Designing a minibinder against Sphingomonas YjbR

The target is the YjbR protein from Sphingomonas.

Target sequence: MSLNWDAVIAFGLTLPDVEFSSHYGAPALKTNGRAFLSPSREAGSFCLHIGKDMVEMLMETDPDTYWQTPHYVGWAGLLVRYDTPDPERVLATIRHARDWAASQPKPRPRTRKA

Starting binder: LERLLDALRNYENYSEEEIIDAFDEVKRSGLFERLSVDELLDLAVALEEVDNAEGGYADEAQIIERLIRAREAAARQ

Co-folded model of the target and the binder:
């Protein structure tokens, strides 16, 4: 089974306190004011924000599915390939990303309007 | 440039004002227009990541995104 953008969005929306929202003019899923699932510039992948420890573990255990461009090294952003031998793990990973975002401090308003 | 990136990578150690001031200094110098697409992407990711974590940097992120899009458009001509 392979995933696609519509499938990952649909799954993410089943999770608690998730909203479909705009993030810099592109669609994203947010919780706790944080985008945790968003589109990627890299074809065939989407982006998760899941915490640096999880990024490292996922890339170590399945580098064909989970990866970063050099620009993301050291950050919480993780690229996830739709074409994966383990799509169920990807769904579990999306849940972890949502849970991580929900556990983080609530950010300030994204624009500085006062 | 290296000061701005260092501040973004270590955003927990800097105030919002310090980061904005560093961004504005680089912008005023005209340096962003001279950066490579790779360097602009480093900035864009850093701003997006810090804005996602703390908020308050969406305008700065959009400035860098617009520069990247303009450079990609110019490369196609």

All structures and binding outcomes here are computational predictions, not measurements.

The first variant is E17D/E49M. Binder E17 has no stable target contact, while E49 lies against the target's W75 and hydrogen-bonds to its H49 and the backbone of A76 and G77. The variant outperforms the starting design in silico and becomes the parent, the design that further mutations build on. M49 nestles against target H49, Y72 and W75, while binder D17, E16 and D21 all gain bonds to target R112. Methionine plausibly suits the aromatic patch and the acids suit the arginine, but either mutation could be responsible.

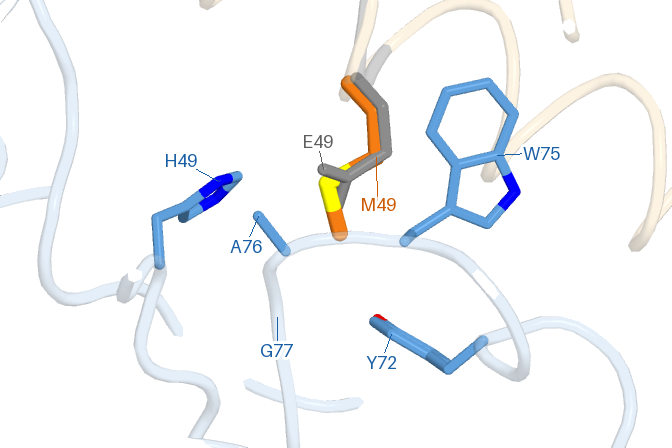
E49M, with the old side chain in gray, the new one in orange, and target residues including H49, Y72 and W75 in blue. Here and below, any dashes link polar atoms that lie close in one sampled model; the description keeps to bonds found in a majority of the models.

M49L/A61G changes that methionine along with A61, which touches target Y24. The result is a large predicted loss, so the parent stays. The binder cannot be placed reliably, leaving no new contacts to read. Branched leucine may fit the aromatic patch poorly, or glycine may loosen the binder's fourth helix.

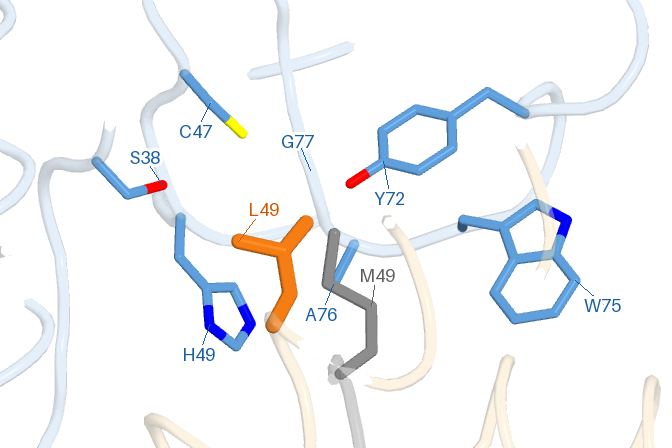
M49L beside target H49, Y72 and W75.

E16M/D21Q/D38S replaces three acids. E16 bonds to target R108, T111 and R112, D21 forms a salt bridge with R112, and D38 hydrogen-bonds to target H71. This variant underperforms badly in silico. M16 rests against target R108 and R110, but S38 only grazes H71, and binder positions 17, 20 and 21 let go of R112. Losing that polar network is a likely cause.

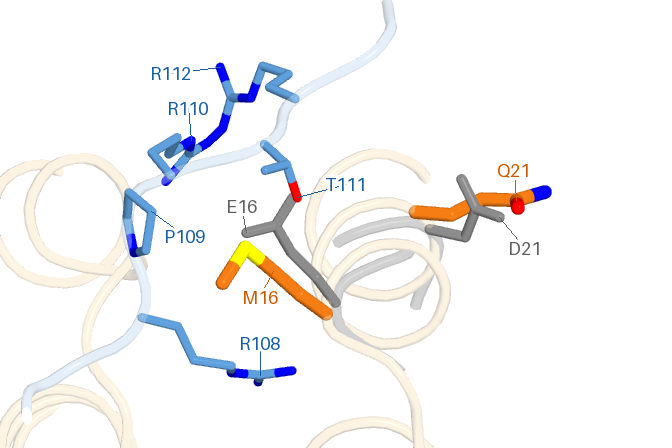
E16M and D21Q with the target stretch from R108 to R112.

In Y57R/I68V/E72D, the outgoing Y57 brushes target R108 and R110, I68 brushes target R41, and E72 forms a salt bridge with that same arginine. The predicted loss is large, and no dependable binding mode emerges. An arginine at 57 could be repelled by the target's arginines, and the shorter D72 might fall short of its partner.

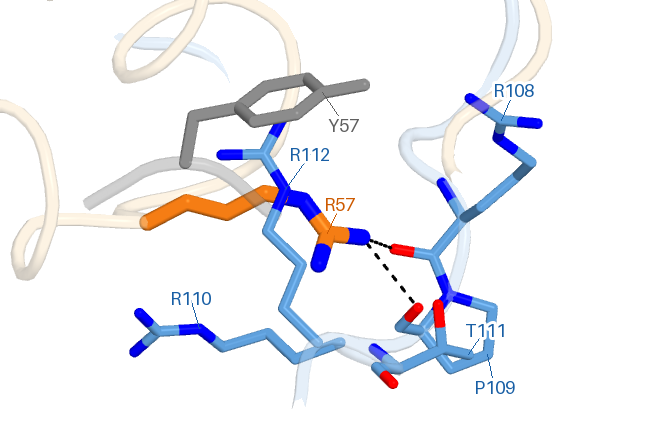
Y57R near target R108, R110 and R112.

Next comes A53S/E54R/Q62M. The backbones of A53 and E54 hydrogen-bond to target R34 and R108 respectively, and Q62 sits against target Y24. The combination brings a predicted gain and becomes the parent. All three contacts persist, though R54 now puts a positive charge near R108, and binder E16 loses its salt bridge to that residue. Methionine may suit the tyrosine ring, but the contacts do not really explain the gain.

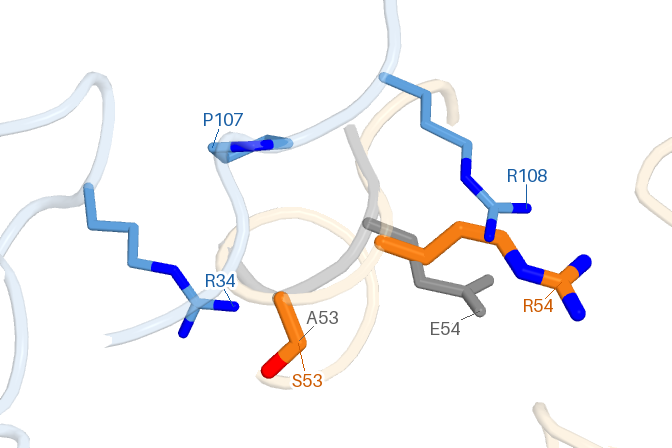
A53S and E54R with target R34, P107 and R108.

I20D/I68Q makes two isoleucines polar: I20 leans on target R112, and I68 is at the edge of target R41. In silico, the pair underperforms by a wide margin, with no trustworthy placement. An acid near an arginine sounds attractive, but D20 may crowd an already acidic helix while removing useful nonpolar surface.

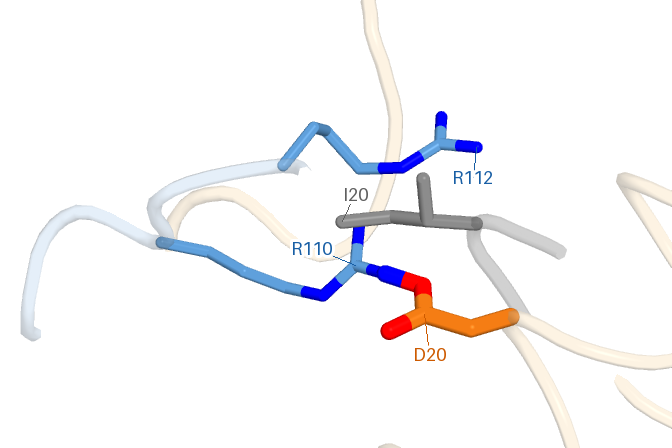
I20D alongside target R110 and R112.

E16F/E60V/I68L alters E16, which hydrogen-bonds to target T111 and R112, E60, which pairs with target R110, and I68, with its faint contact to target R41. A large predicted loss follows. F16 lies against R110 and R112 and L68 against R41, but the bonds from positions 16 and 60 disappear, as does binder D17's hold on R112. Nonpolar contact seems a poor substitute for polar bonds along this basic stretch.

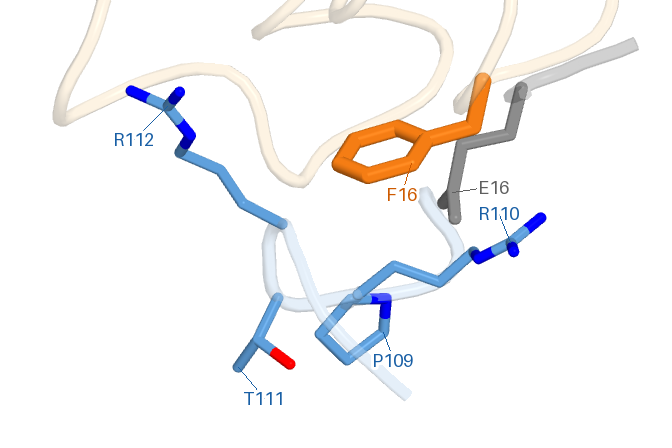
E16F with target R110, T111 and R112.

A46E/M62V/I68L changes residues that touch target W75, Y24 and, lightly, R41, in that order. It underperforms the parent severely in silico, and the binder's position becomes uncertain. One plausible culprit is E46, which brings a larger, charged side chain to where alanine met the tryptophan ring.

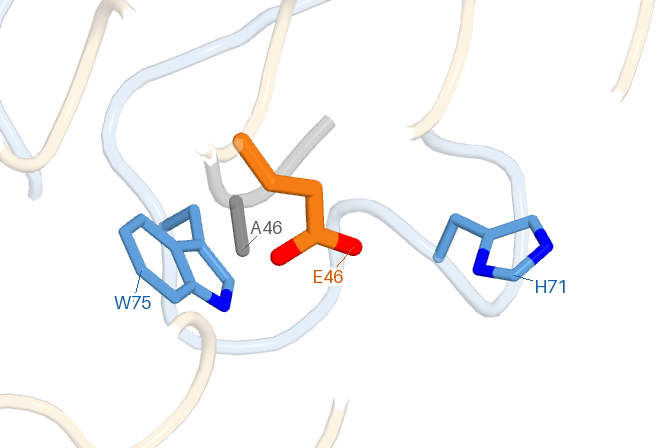
A46E next to target H71 and W75.

In L41F/R54Q/E60W, binder L41 starts against target R41 and H71, R54 shares a backbone hydrogen bond with target R108, and E60 pairs with target R110. The outcome is a steep predicted loss. F41 keeps the same neighbors, Q54 keeps the backbone bond without the charge conflict, and W60 meets target R110 and A114. Losing E60's salt bridge and binder D17's backbone bond to target R112 may outweigh any relief.

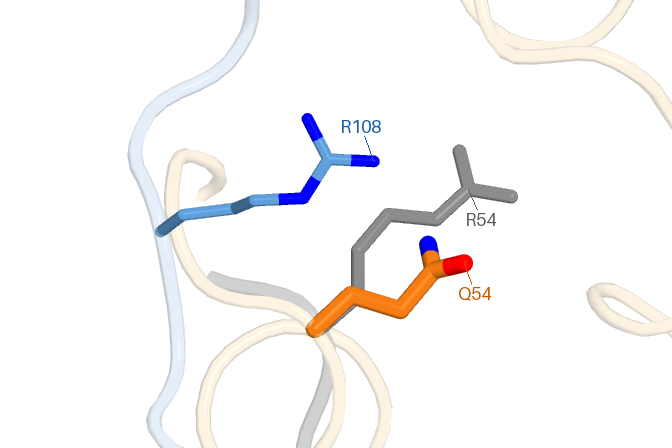
R54Q beside target R108.

D17E/L47Y/A61I lengthens D17, which bonds to target R112, and enlarges two residues by target Y24, where A61 makes firm contact and L47 very little. This set falls far below the parent in silico. I61 still meets Y24, but E17 and Y47 have no lasting target contact. Glutamate at 17 is also idle in the starting design, suggesting that aspartate has the better geometry.

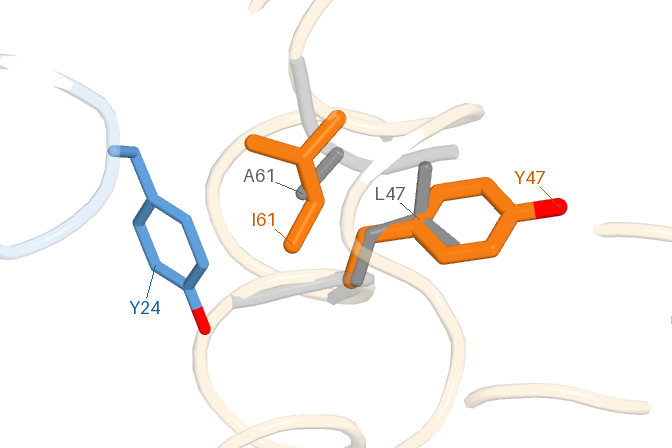
A61I and L47Y around target Y24.

L41Y/G55K changes the leucine against target R41 and H71 and a loop glycine that skims target P107 and R108. The predicted loss is large. Y41 retains its partners, while K55 reaches the backbone of target G33 but comes close to the like-charged target K30. Binder R54 loses its backbone bond to R108, hinting that the loop depends on glycine's flexibility.

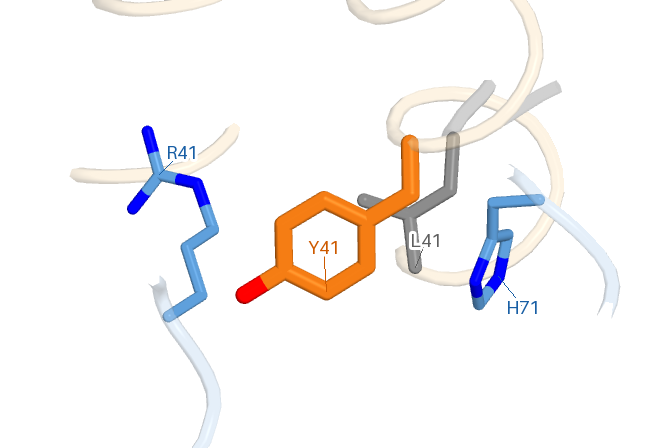
Binder L41Y with target R41 and H71.

E48V/M62E swaps two residues that both rest on target Y24. The variant underperforms in silico, though less severely than the earlier losses. V48 maintains the contact, while E62 hardly reaches the ring, so a charged side chain at 62 may be a poorer match for it.

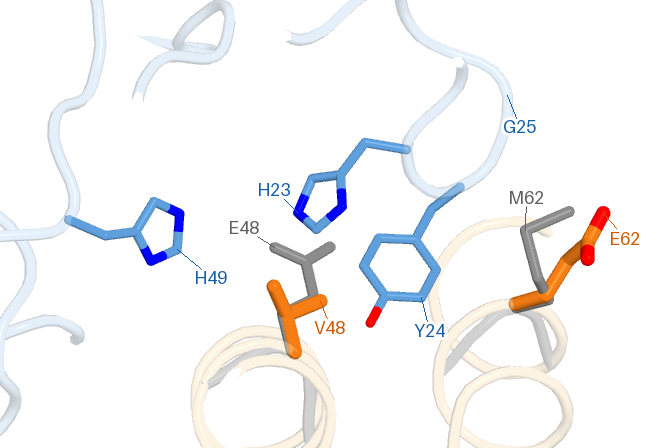
E48V and M62E near target Y24 and H49.

D21L/V45K replaces an acid paired with target R112 and a valine set among target H71, Y72 and W75. It produces a heavy predicted loss and no reliable complex. Burying lysine's charge among those rings is probably costly, and leucine cannot keep the salt bridge.

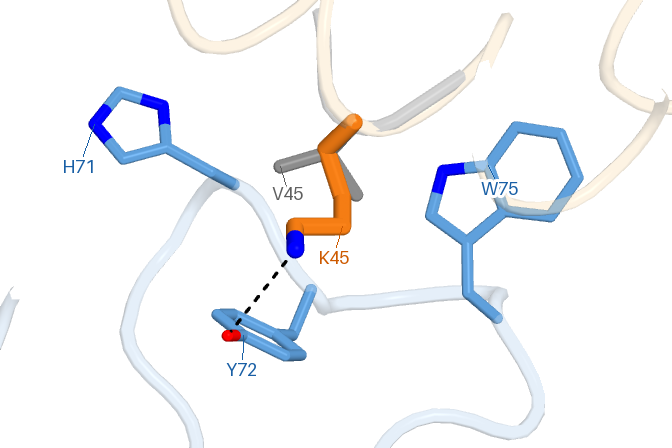
V45K with target H71, Y72 and W75.

M62Q/I68D restores the original glutamine where M62 meets target Y24 and puts an acid where I68 grazes target R41. The variant underperforms sharply in silico, with its placement unresolved. Since earlier parents tolerate Q62, suspicion falls on D68: aspartate is a poor helix former, and isoleucine may support the binder's own fold.

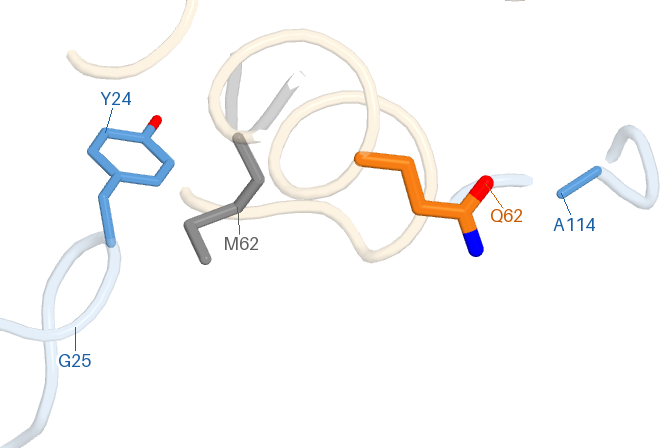
M62Q near target Y24, G25 and A114, with the variant overlaid on the parent's pose.

L8K/E16D changes L8, on the fringe of target W75, and shortens E16, which touches target R110 and bonds to T111 and R112. Here the prediction is a large loss, without a credible docking arrangement. Aspartate may be too short for those bonds despite keeping the charge, or lysine may disrupt packing around the first helix.

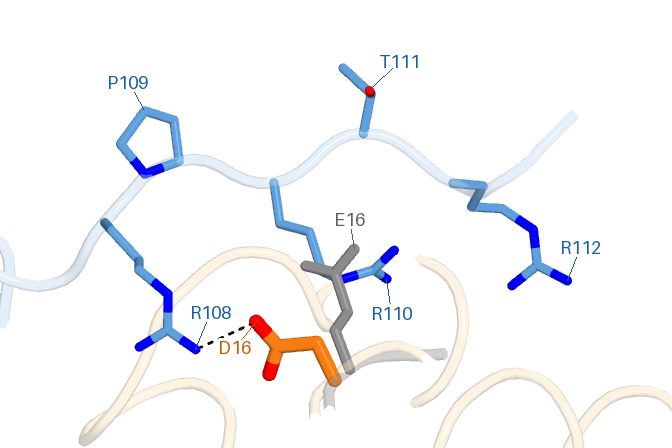
E16D along target residues R108 to R112.

D6E/D59Y involves D6, which has no regular target contact, and D59, which lightly touches target R110 and A114. It outperforms the parent in silico and takes its place. E6 still makes no stable contact, Y59 settles against A114, and binder N52 regains a contact with target H49. The tyrosine's added surface is the likelier explanation, although neither mutation is tested alone.

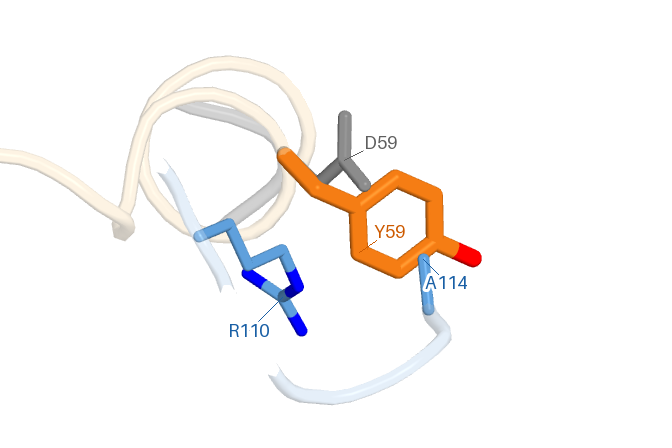
D59Y with target R110 and A114.

E16Y/L41Y/R69L alters E16, bonded to target T111 and R112, L41, against target R41 and H71, and R69, bonded to the backbone of target Y24. The variant shows a large predicted loss. Y16 and Y41 form new hydrogen bonds to target R110 and E42 respectively, but L69 disengages and binder D17 loses its backbone bond to R112. The new bonds apparently do not make up for the old ones.

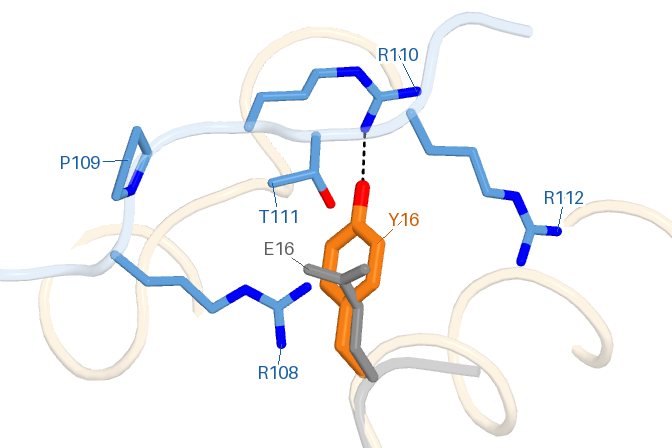
E16Y beside target R110, T111 and R112.

L8R/D51V replaces the leucine at the edge of target W75 and an aspartate that hydrogen-bonds to target Y24. It greatly underperforms in silico and yields no convincing bound structure. Valine cannot make that hydrogen bond, and a positive charge at 8 may be unwelcome, as L8K also suggests.

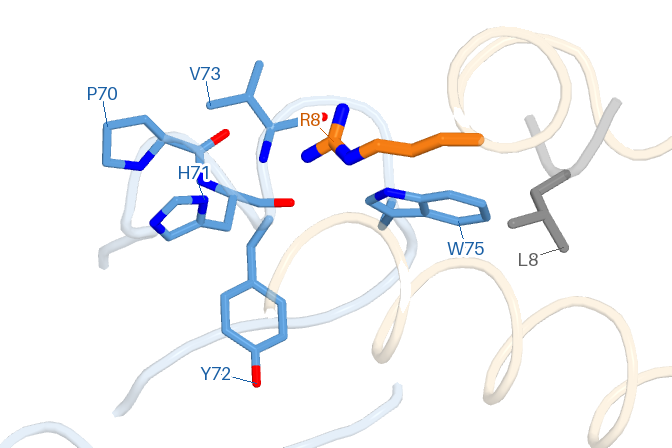
L8R near target H71, Y72 and W75, with the variant overlaid on the parent's pose.

The best design overall carries D6E/E17D/E49M/A53S/E54R/D59Y/Q62M. It far outperforms the starting binder in silico, and its interface is predicted with confidence.

Final binder: LERLLEALRNYENYSEDEIIDAFDEVKRSGLFERLSVDELLDLAVALEMVDNSRGGYAYEAMIIERLIRAREAAARQ

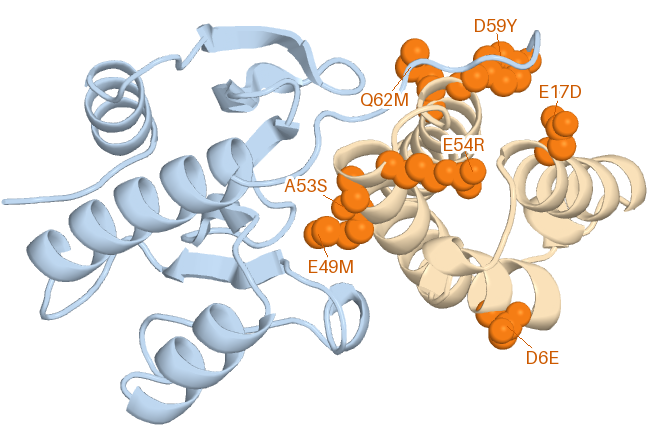
The final complex, with the target in pale blue, the binder in pale orange and side chains that differ from the start as orange spheres.

Because the mutations always come in groups, the lessons for single positions are inferences. Against the target's aromatic patch of H49, H71, Y72 and W75, the predictions favor a nonpolar face on the binder's third helix: V45, a small A46, a flexible M49 and V50, bordered by hydrogen bonds from D38, D42, E48 and N52. At target Y24, they favor binder A61 for contact and D51 for a hydrogen bond.

For the target's arginine-rich tail, the predictions favor acids of the appropriate length. Binder E16, D17, D21 and D24 gather around target R112, with nonpolar I20 alongside, while E60 pairs with target R110 and Y59 adds aromatic contact with target A114. The binder's backbone at 54 and 56 also holds this tail, and E65 and E72 pair with target R41 elsewhere.

The predictions argue against charges at binder positions 8, 45 and 46, bulky rings at 41, and replacing G55 or I68, however slight their target contacts look. They also disfavor trading the acids at 16, 21 and 60 for nonpolar or aromatic side chains, even when the replacements make new contacts.